Target, a YabP/YqfC family sporulation protein from Eubacteriales (possibly one domain of it): MQEKKTPAARPAESPAAKLPHHLIVEDRGVLTATGVTRVVSCDETGATLETQQGTLLVGGEGLSVSELSIQTGEVKIFGRIESVQYTEPAPAAGGLWRRLLR
Starting binder, a 76-residue minibinder: NGGEEGEEAALRASLSRMLRTLKVLALQAVHEPTPPNLELFTRVYIRAVRKARKMPKFLRKFTDTFESAVAAVAAQ

Predicted complex (target, then binder):
């Protein structure tokens, strides 16, 4: 009973649908992420991407963001990948609520 | 000035990377025109133009490519 997705989903739906998140790093030269909801920042040394699973921080050199698919939230980052880090999403409602109930 | 040719190649590569990134940021800003998305696009665009002014012959290619990308996004 953890799914908040309603059976009222329609073909012409609003952007609240789930976006499955995958992360693939190939040879530290290409990073492919799906389920990216927004590119928050990007330059040649770093990129910050929002996902429904948290904020993804990519660090490196010569980075560029070269693809974005609105439907799947697919993003490709090219360059020399030096670090990949997640931080928890800021919304406290779901996580904080459950911790308080414990 | 062999060092200058190496620096020009590095600048051209940096501008090409920024152009690819700008196409993505433009698509995002058109799809979701929020102040943060518009500010991000604008900041990267201004930085790219400032770098391109150091290479006037590349500036035309950059401008033409960018205008084509914006037109393609706007046609959606």

The site on the target was formed mainly by two strand segments, Arg38 to Asp43 and Ser64 to Leu68, with Glu44 and Ile70 contributed by loops. It was mixed in character: Val39, Val65, Leu68 and Ile70 offered greasy surface, Arg38, Asp43, Glu44 and Glu67 carried charge, and the strand backbone offered hydrogen-bonding groups.

The starting binder covered this site mostly with its first helix. Its Ser14 hydrogen-bonded to target Glu44, and its Arg17 formed a salt bridge with the same residue. Thr21 bonded to Val65, while Val24, Leu25, Leu27, Gln28 and His31 continued the contact along the helix. From the second helix, Asn37 lay against target Arg38, and Leu40 against Val39 and Ser41.

Structures and binding effects alike are computed here, not measured, and whether any of these designs truly binds is unknown. Each variant was compared with the baseline, the best design up to that point.

## Leu40→Phe

In terms of binding the target, the Leu40→Phe swap in helix 2 presumably made the binder far inferior to the baseline, which stayed unchanged. Leu40 had packed against target Val39 and Ser41. With Phe40 the model settled on no reliable placement, so no new contacts can be read. The larger, flat aromatic ring may simply have been too big for the space leucine filled.

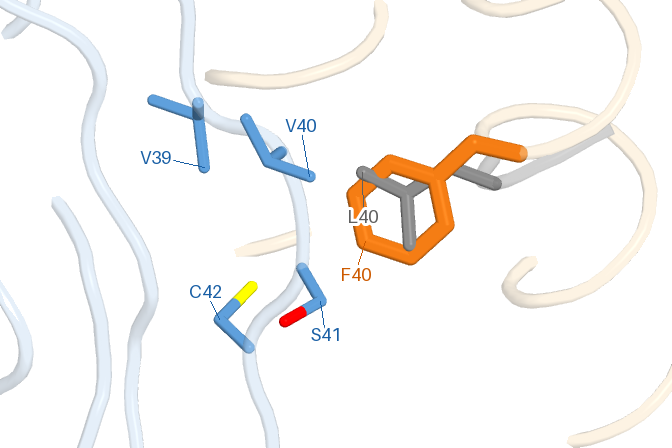
Leu40→Phe with target residues Val39, Val40, Ser41 and Cys42; the old side chain is gray, the new one orange and the target blue. Here and below, any dashes link polar atoms that lie close in one sampled model; the text counts only contacts that most of the models share.

## Gln28→Arg

Variant Gln28→Arg, in helix 1, behaved as a severely compromised binder in the predictions, and the baseline was kept. Gln28 had packed on target Arg38 and Val39, its side chain also hydrogen-bonding to the backbone of Val39. No trustworthy pose emerged for Arg28. A likely reason is charge: the swap set a second positive group beside target Arg38.

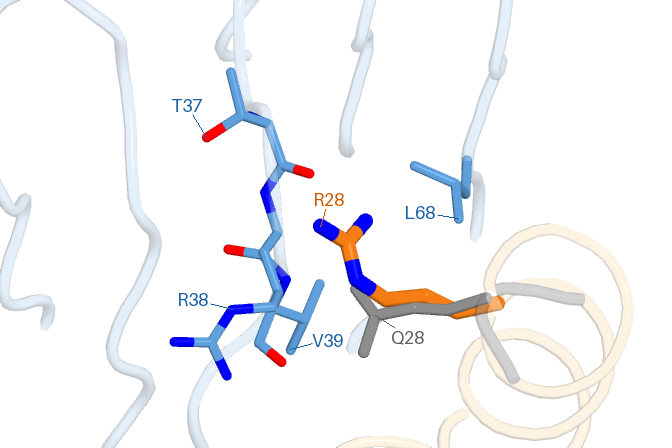
Gln28→Arg, laid onto the earlier design's pose, near target Thr37, Arg38, Val39 and Leu68.

## Gln28→Val

The binder bearing Gln28→Val was predicted to stick to the target far worse than the baseline, which therefore stood. The same glutamine contacts with Arg38 and Val39 were at stake, and again the modelled complex was too uncertain to interpret. Valine is smaller and cannot make a side-chain hydrogen bond, so the loss of the bond to the Val39 backbone probably mattered.

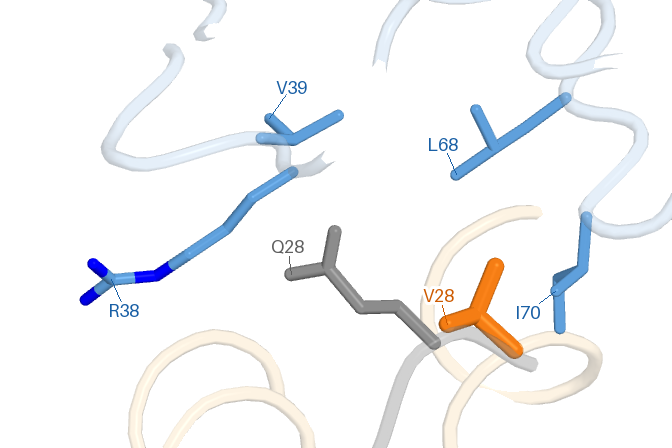
Gln28→Val with target residues Arg38, Val39, Leu68 and Ile70.

## Pro36→Ile

In terms of binding the target, Pro36→Ile, in helix 2, presumably made the binder far inferior to the baseline, and it was not carried forward. Pro36 had only grazed target Arg38, and the variant gave no dependable pose. So slight a contact does not explain so large a predicted loss. An effect on the binder's own shape is possible, since proline restricts the backbone and isoleucine does not.

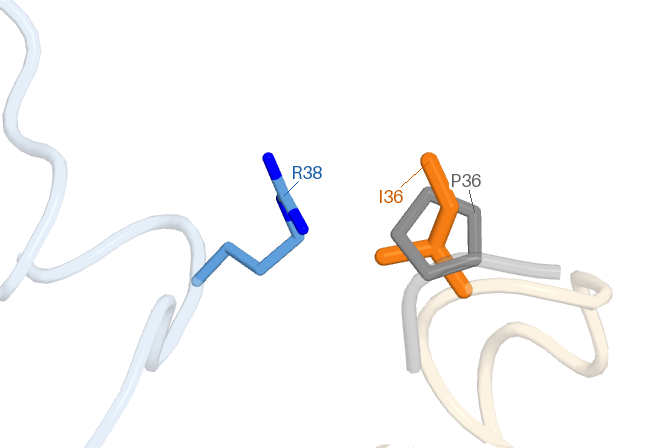
Pro36→Ile beside target Arg38.

## Arg47→Lys

Variant Arg47→Lys, also in helix 2, behaved as a binder roughly equivalent to the baseline by prediction, and the baseline was retained. Arg47 had brushed target Cys42 and Asp43; Lys47 held no lasting contact with the target. The swap preserved the positive charge, and the original contact was so light that little was presumably there to lose.

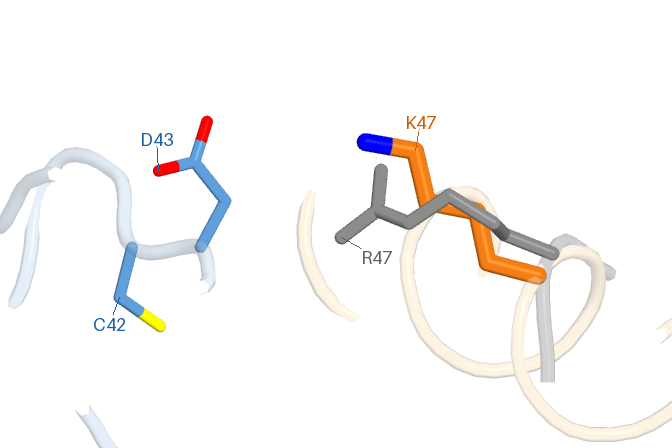
Arg47→Lys near target Cys42 and Asp43.

## Asn37→Asp

The binder bearing Asn37→Asp was predicted to stick to the target far worse than the baseline, which remained in place. Asn37, in helix 2, had packed on target Arg38. The variant could not be placed with confidence. The contacts do not explain this result: a negative charge near an arginine would ordinarily be expected to help.

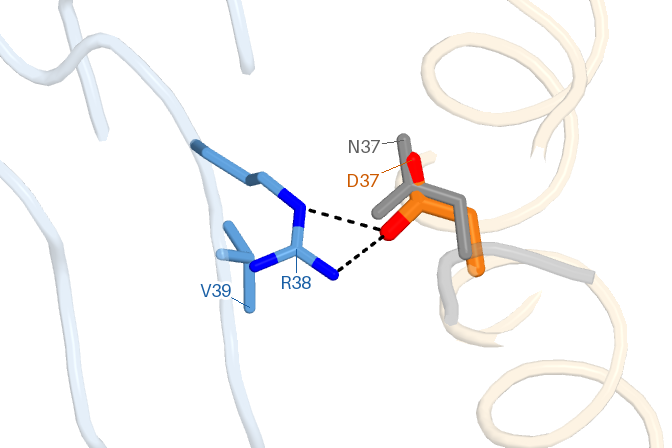
Asn37→Asp with target residues Arg38 and Val39.

## Asn37→Gln

In terms of binding the target, Asn37→Gln presumably made the binder far inferior to the baseline, so Asn37 was kept. Glutamine carries the same amide group on a longer side chain, yet the packing on target Arg38 was not reproduced in any reliable pose. The extra length may have been poorly accommodated, although that would not account for the aspartate result.

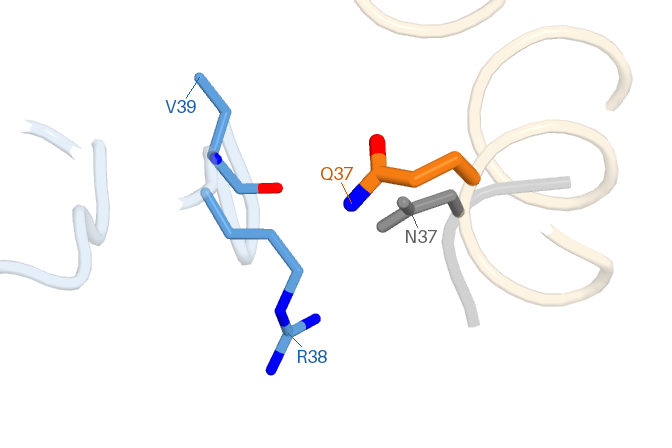
Asn37→Gln, laid onto the earlier design's pose, near target Arg38 and Val39.

## Val24→Asp

Variant Val24→Asp, in the middle of helix 1, behaved as a severely compromised binder in the predictions, leaving the baseline unchanged. Val24 had packed across target Val65, Ser66, Glu67 and Leu68. No credible pose was found for Asp24. The swap put a negative charge where a greasy side chain had met Val65 and Leu68, and close to the like-charged Glu67, which plausibly explains the loss.

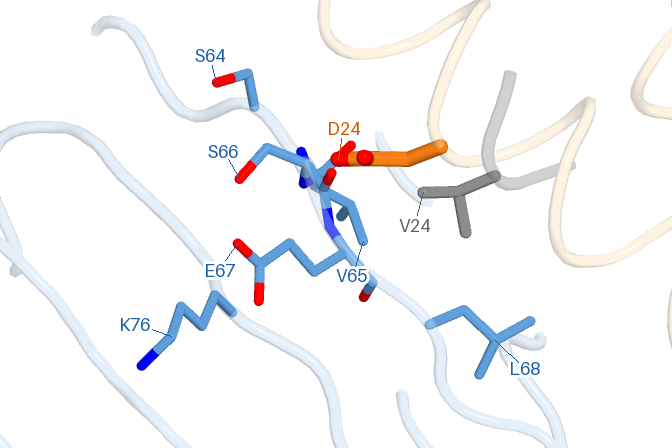
Val24→Asp, laid onto the earlier design's pose, with target residues Ser64, Val65, Ser66, Glu67, Leu68 and Lys76.

## Gln28→Tyr

The binder bearing Gln28→Tyr was predicted to stick to the target far worse than the baseline, and the swap was dropped. Gln28 had combined packing on Arg38 and Val39 with a hydrogen bond to the Val39 backbone. Tyrosine is polar at its tip but much bulkier, and its size may have prevented a similar fit; the model offered no firm pose to check this.

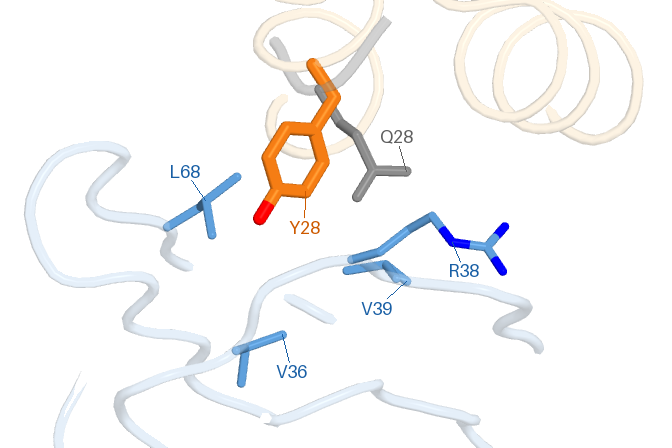
Gln28→Tyr near target Val36, Arg38, Val39 and Leu68.

## Ser14→Arg

In terms of binding the target, Ser14→Arg, near the start of helix 1, presumably made the binder far superior to the baseline, and it became the new baseline. Ser14 had made a hydrogen bond to target Glu44. Arg14 instead packed on Glu44 and formed a salt bridge with it, while Val24 lost its packing on Glu67. The opposite charges and the longer side chain's greater reach probably account for the gain.

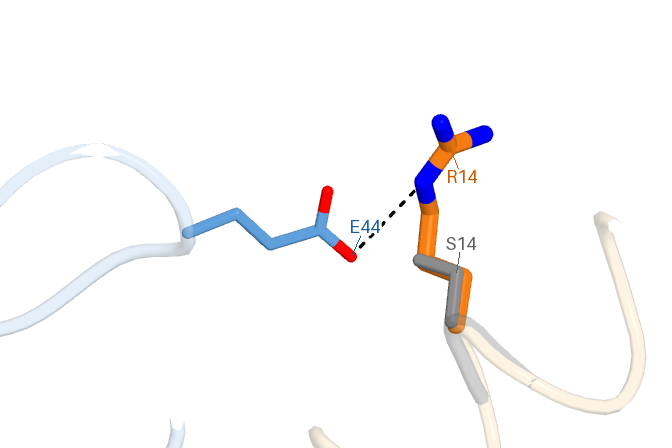
Ser14→Arg facing target Glu44.

## Gln28→Asn

Variant Gln28→Asn, made on the baseline now carrying Arg14, behaved as a severely compromised binder in the predictions and was not kept. Asparagine has the same amide as glutamine but is shorter. It may therefore have failed to reach the Val39 backbone while still covering Arg38 and Val39, though without a confident pose this remains an inference.

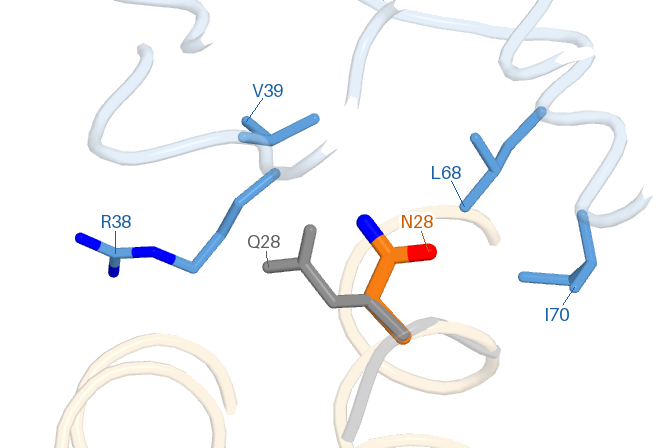
Gln28→Asn, laid onto the earlier design's pose, with target residues Arg38, Val39, Leu68 and Ile70.

## Gln28→Met

The binder bearing Gln28→Met was predicted to stick to the target far worse than the baseline, which was retained. Methionine is close to glutamine in length but lacks the amide, so it could not replace the side-chain hydrogen bond to the backbone of target Val39. That is the probable weakness, although here too the pose was unresolved.

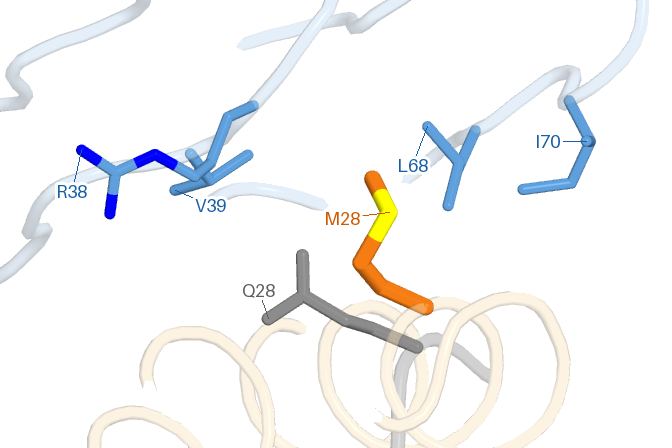
Gln28→Met with target residues Arg38, Val39, Leu68 and Ile70.

## Thr21→Ala

In terms of binding the target, Thr21→Ala, in helix 1, presumably made the binder about on par with the baseline, which stayed as it was. Thr21 had bonded to target Val65 twice, once backbone to backbone and once from its side chain to the Val65 backbone. Ala21 kept only the first. Val24 regained packing on Glu67, which may have offset the lost bond.

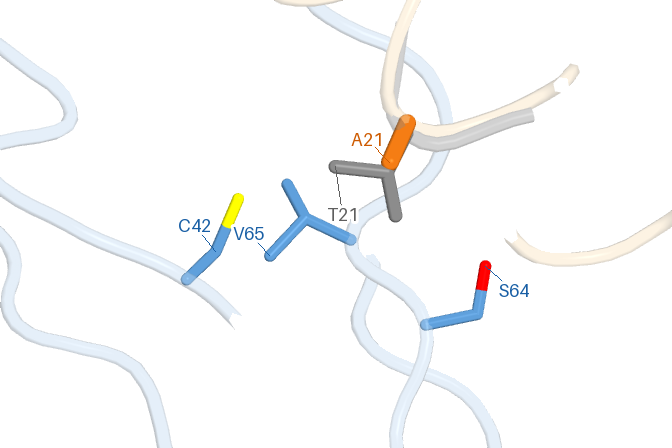
Thr21→Ala near target Cys42, Ser64 and Val65.

## Arg14→Tyr

Variant Arg14→Tyr behaved as an improved binder in the predictions, and it replaced the baseline. Tyr14 still packed on target Glu44 but gave up the salt bridge. Elsewhere, Arg20 gained packing on Ser66, Thr21 a hydrogen bond to Ser64 and Val24 packing on Glu67, while Arg17 lost its packing on Gly62. These added contacts may have outweighed the missing charge pair.

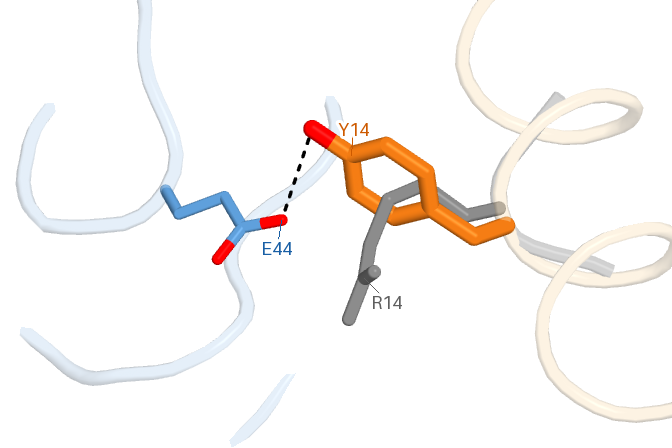
Arg14→Tyr at target Glu44, with the old binder laid onto the new pose.

## Leu27→Lys

The binder bearing Leu27→Lys was predicted to stick to the target far worse than the baseline, now with Tyr14, and the swap was set aside. Leu27, in helix 1, had packed on target Leu68 and Ile70. No secure pose was obtained for Lys27. Placing a charged side chain against two greasy residues is a probable cause.

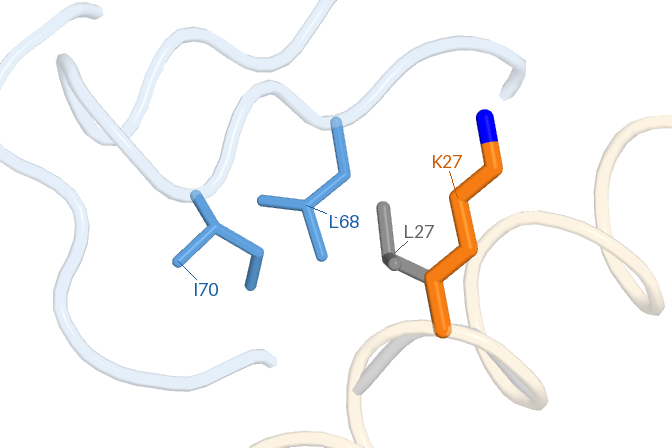
Leu27→Lys, laid onto the earlier design's pose, with target residues Leu68 and Ile70.

## Pro35→Arg

In terms of binding the target, Pro35→Arg, in helix 2, presumably left the binder about on par with the baseline, which was kept. Neither Pro35 nor Arg35 held a steady contact with the target, which fits the absence of a clear predicted effect.

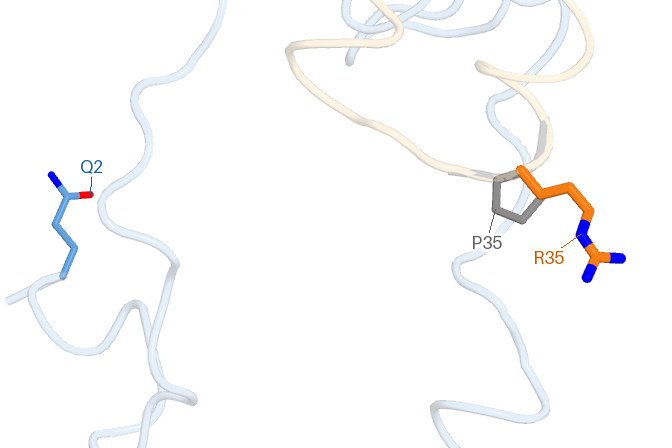
Pro35→Arg, with target residue Gln2 drawn.

## Arg20→Pro

Variant Arg20→Pro, within helix 1, behaved as a severely compromised binder in the predictions, and the baseline stood. Arg20 had packed on target Ser66; Pro20 only skimmed Ser64, Val65 and Ser66. Thr21 lost its bond to Ser64 but gained a backbone bond with Val65, and Arg17 regained packing on Gly62. Proline tends to disrupt a helix, which probably outweighed those gains.

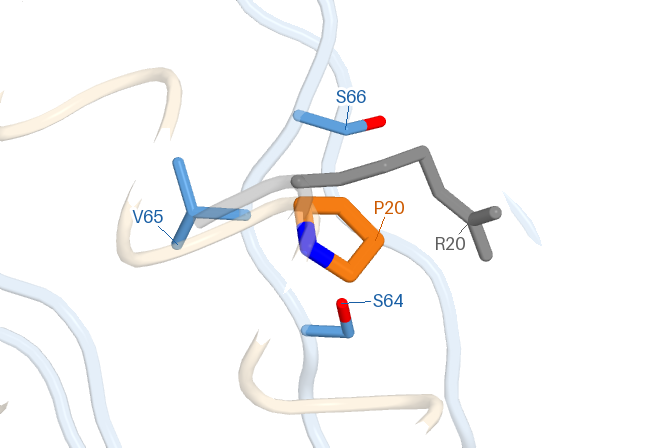
Arg20→Pro near target Ser64, Val65 and Ser66.

## Thr63→Ile

The binder bearing Thr63→Ile, a swap in helix 3, was predicted to stick to the target about as well as the baseline, which was again kept. Neither side chain held a steady contact with the target, so a neutral result is unsurprising.

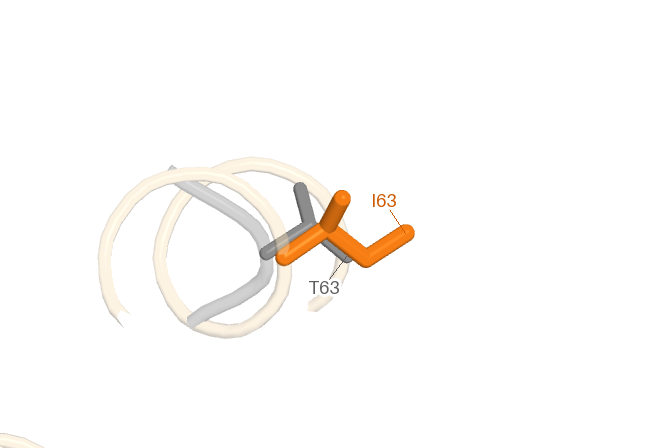
Thr63→Ile in helix 3, with no target residue close enough to be drawn.

## The final design and what the target favors

The best design overall was the Arg14→Tyr variant, which differed from the starting binder only at position 14 and was predicted to bind far better.

Final binder: NGGEEGEEAALRAYLSRMLRTLKVLALQAVHEPTPPNLELFTRVYIRAVRKARKMPKFLRKFTDTFESAVAAVAAQ

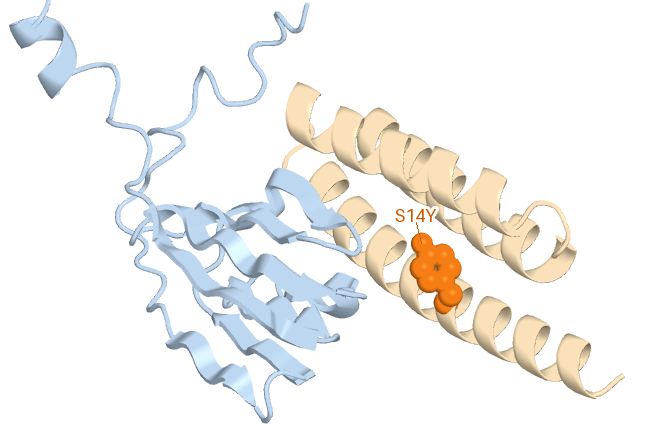
The whole final complex, with the target pale blue, the binder pale orange and the side chain changed from the start shown as orange spheres.

The predictions favor a first helix laid along the target's strands, with each face of the site met by a suitable side chain. Opposite target Glu44, position 14 wanted a large side chain that could pack on it. Arginine, with its salt bridge, was predicted to be far better than serine, and tyrosine better again without one, so a positive charge helped there but was not essential.

In the middle of the helix, greasy residues suited positions 24 and 27, which met Val65, Leu68 and Ile70; the acid tried at the first and the lysine tried at the second were both predicted to be very costly. Position 28 was the most exacting. Only glutamine served, apparently because it joined the right size to a hydrogen bond with the Val39 backbone, and arginine, valine, tyrosine, asparagine and methionine all fell far short. Position 21 was more forgiving, since alanine kept a backbone bond to Val65 and cost little. Proline should be avoided at position 20, though no other replacement was tested there.

On the second helix, leucine at position 40 was preferred to phenylalanine against Val39 and Ser41. Asparagine at position 37 and proline at position 36 were also best left alone, for reasons the contacts do not settle. Positions 35, 47 and 63, with little or no hold on the target, tolerated the single swaps tried and appear to offer little leverage. Leu25 and His31 also lay in the interface, against Val39 and Cys42 and against Ile70 respectively, but neither was varied, so their importance remains open.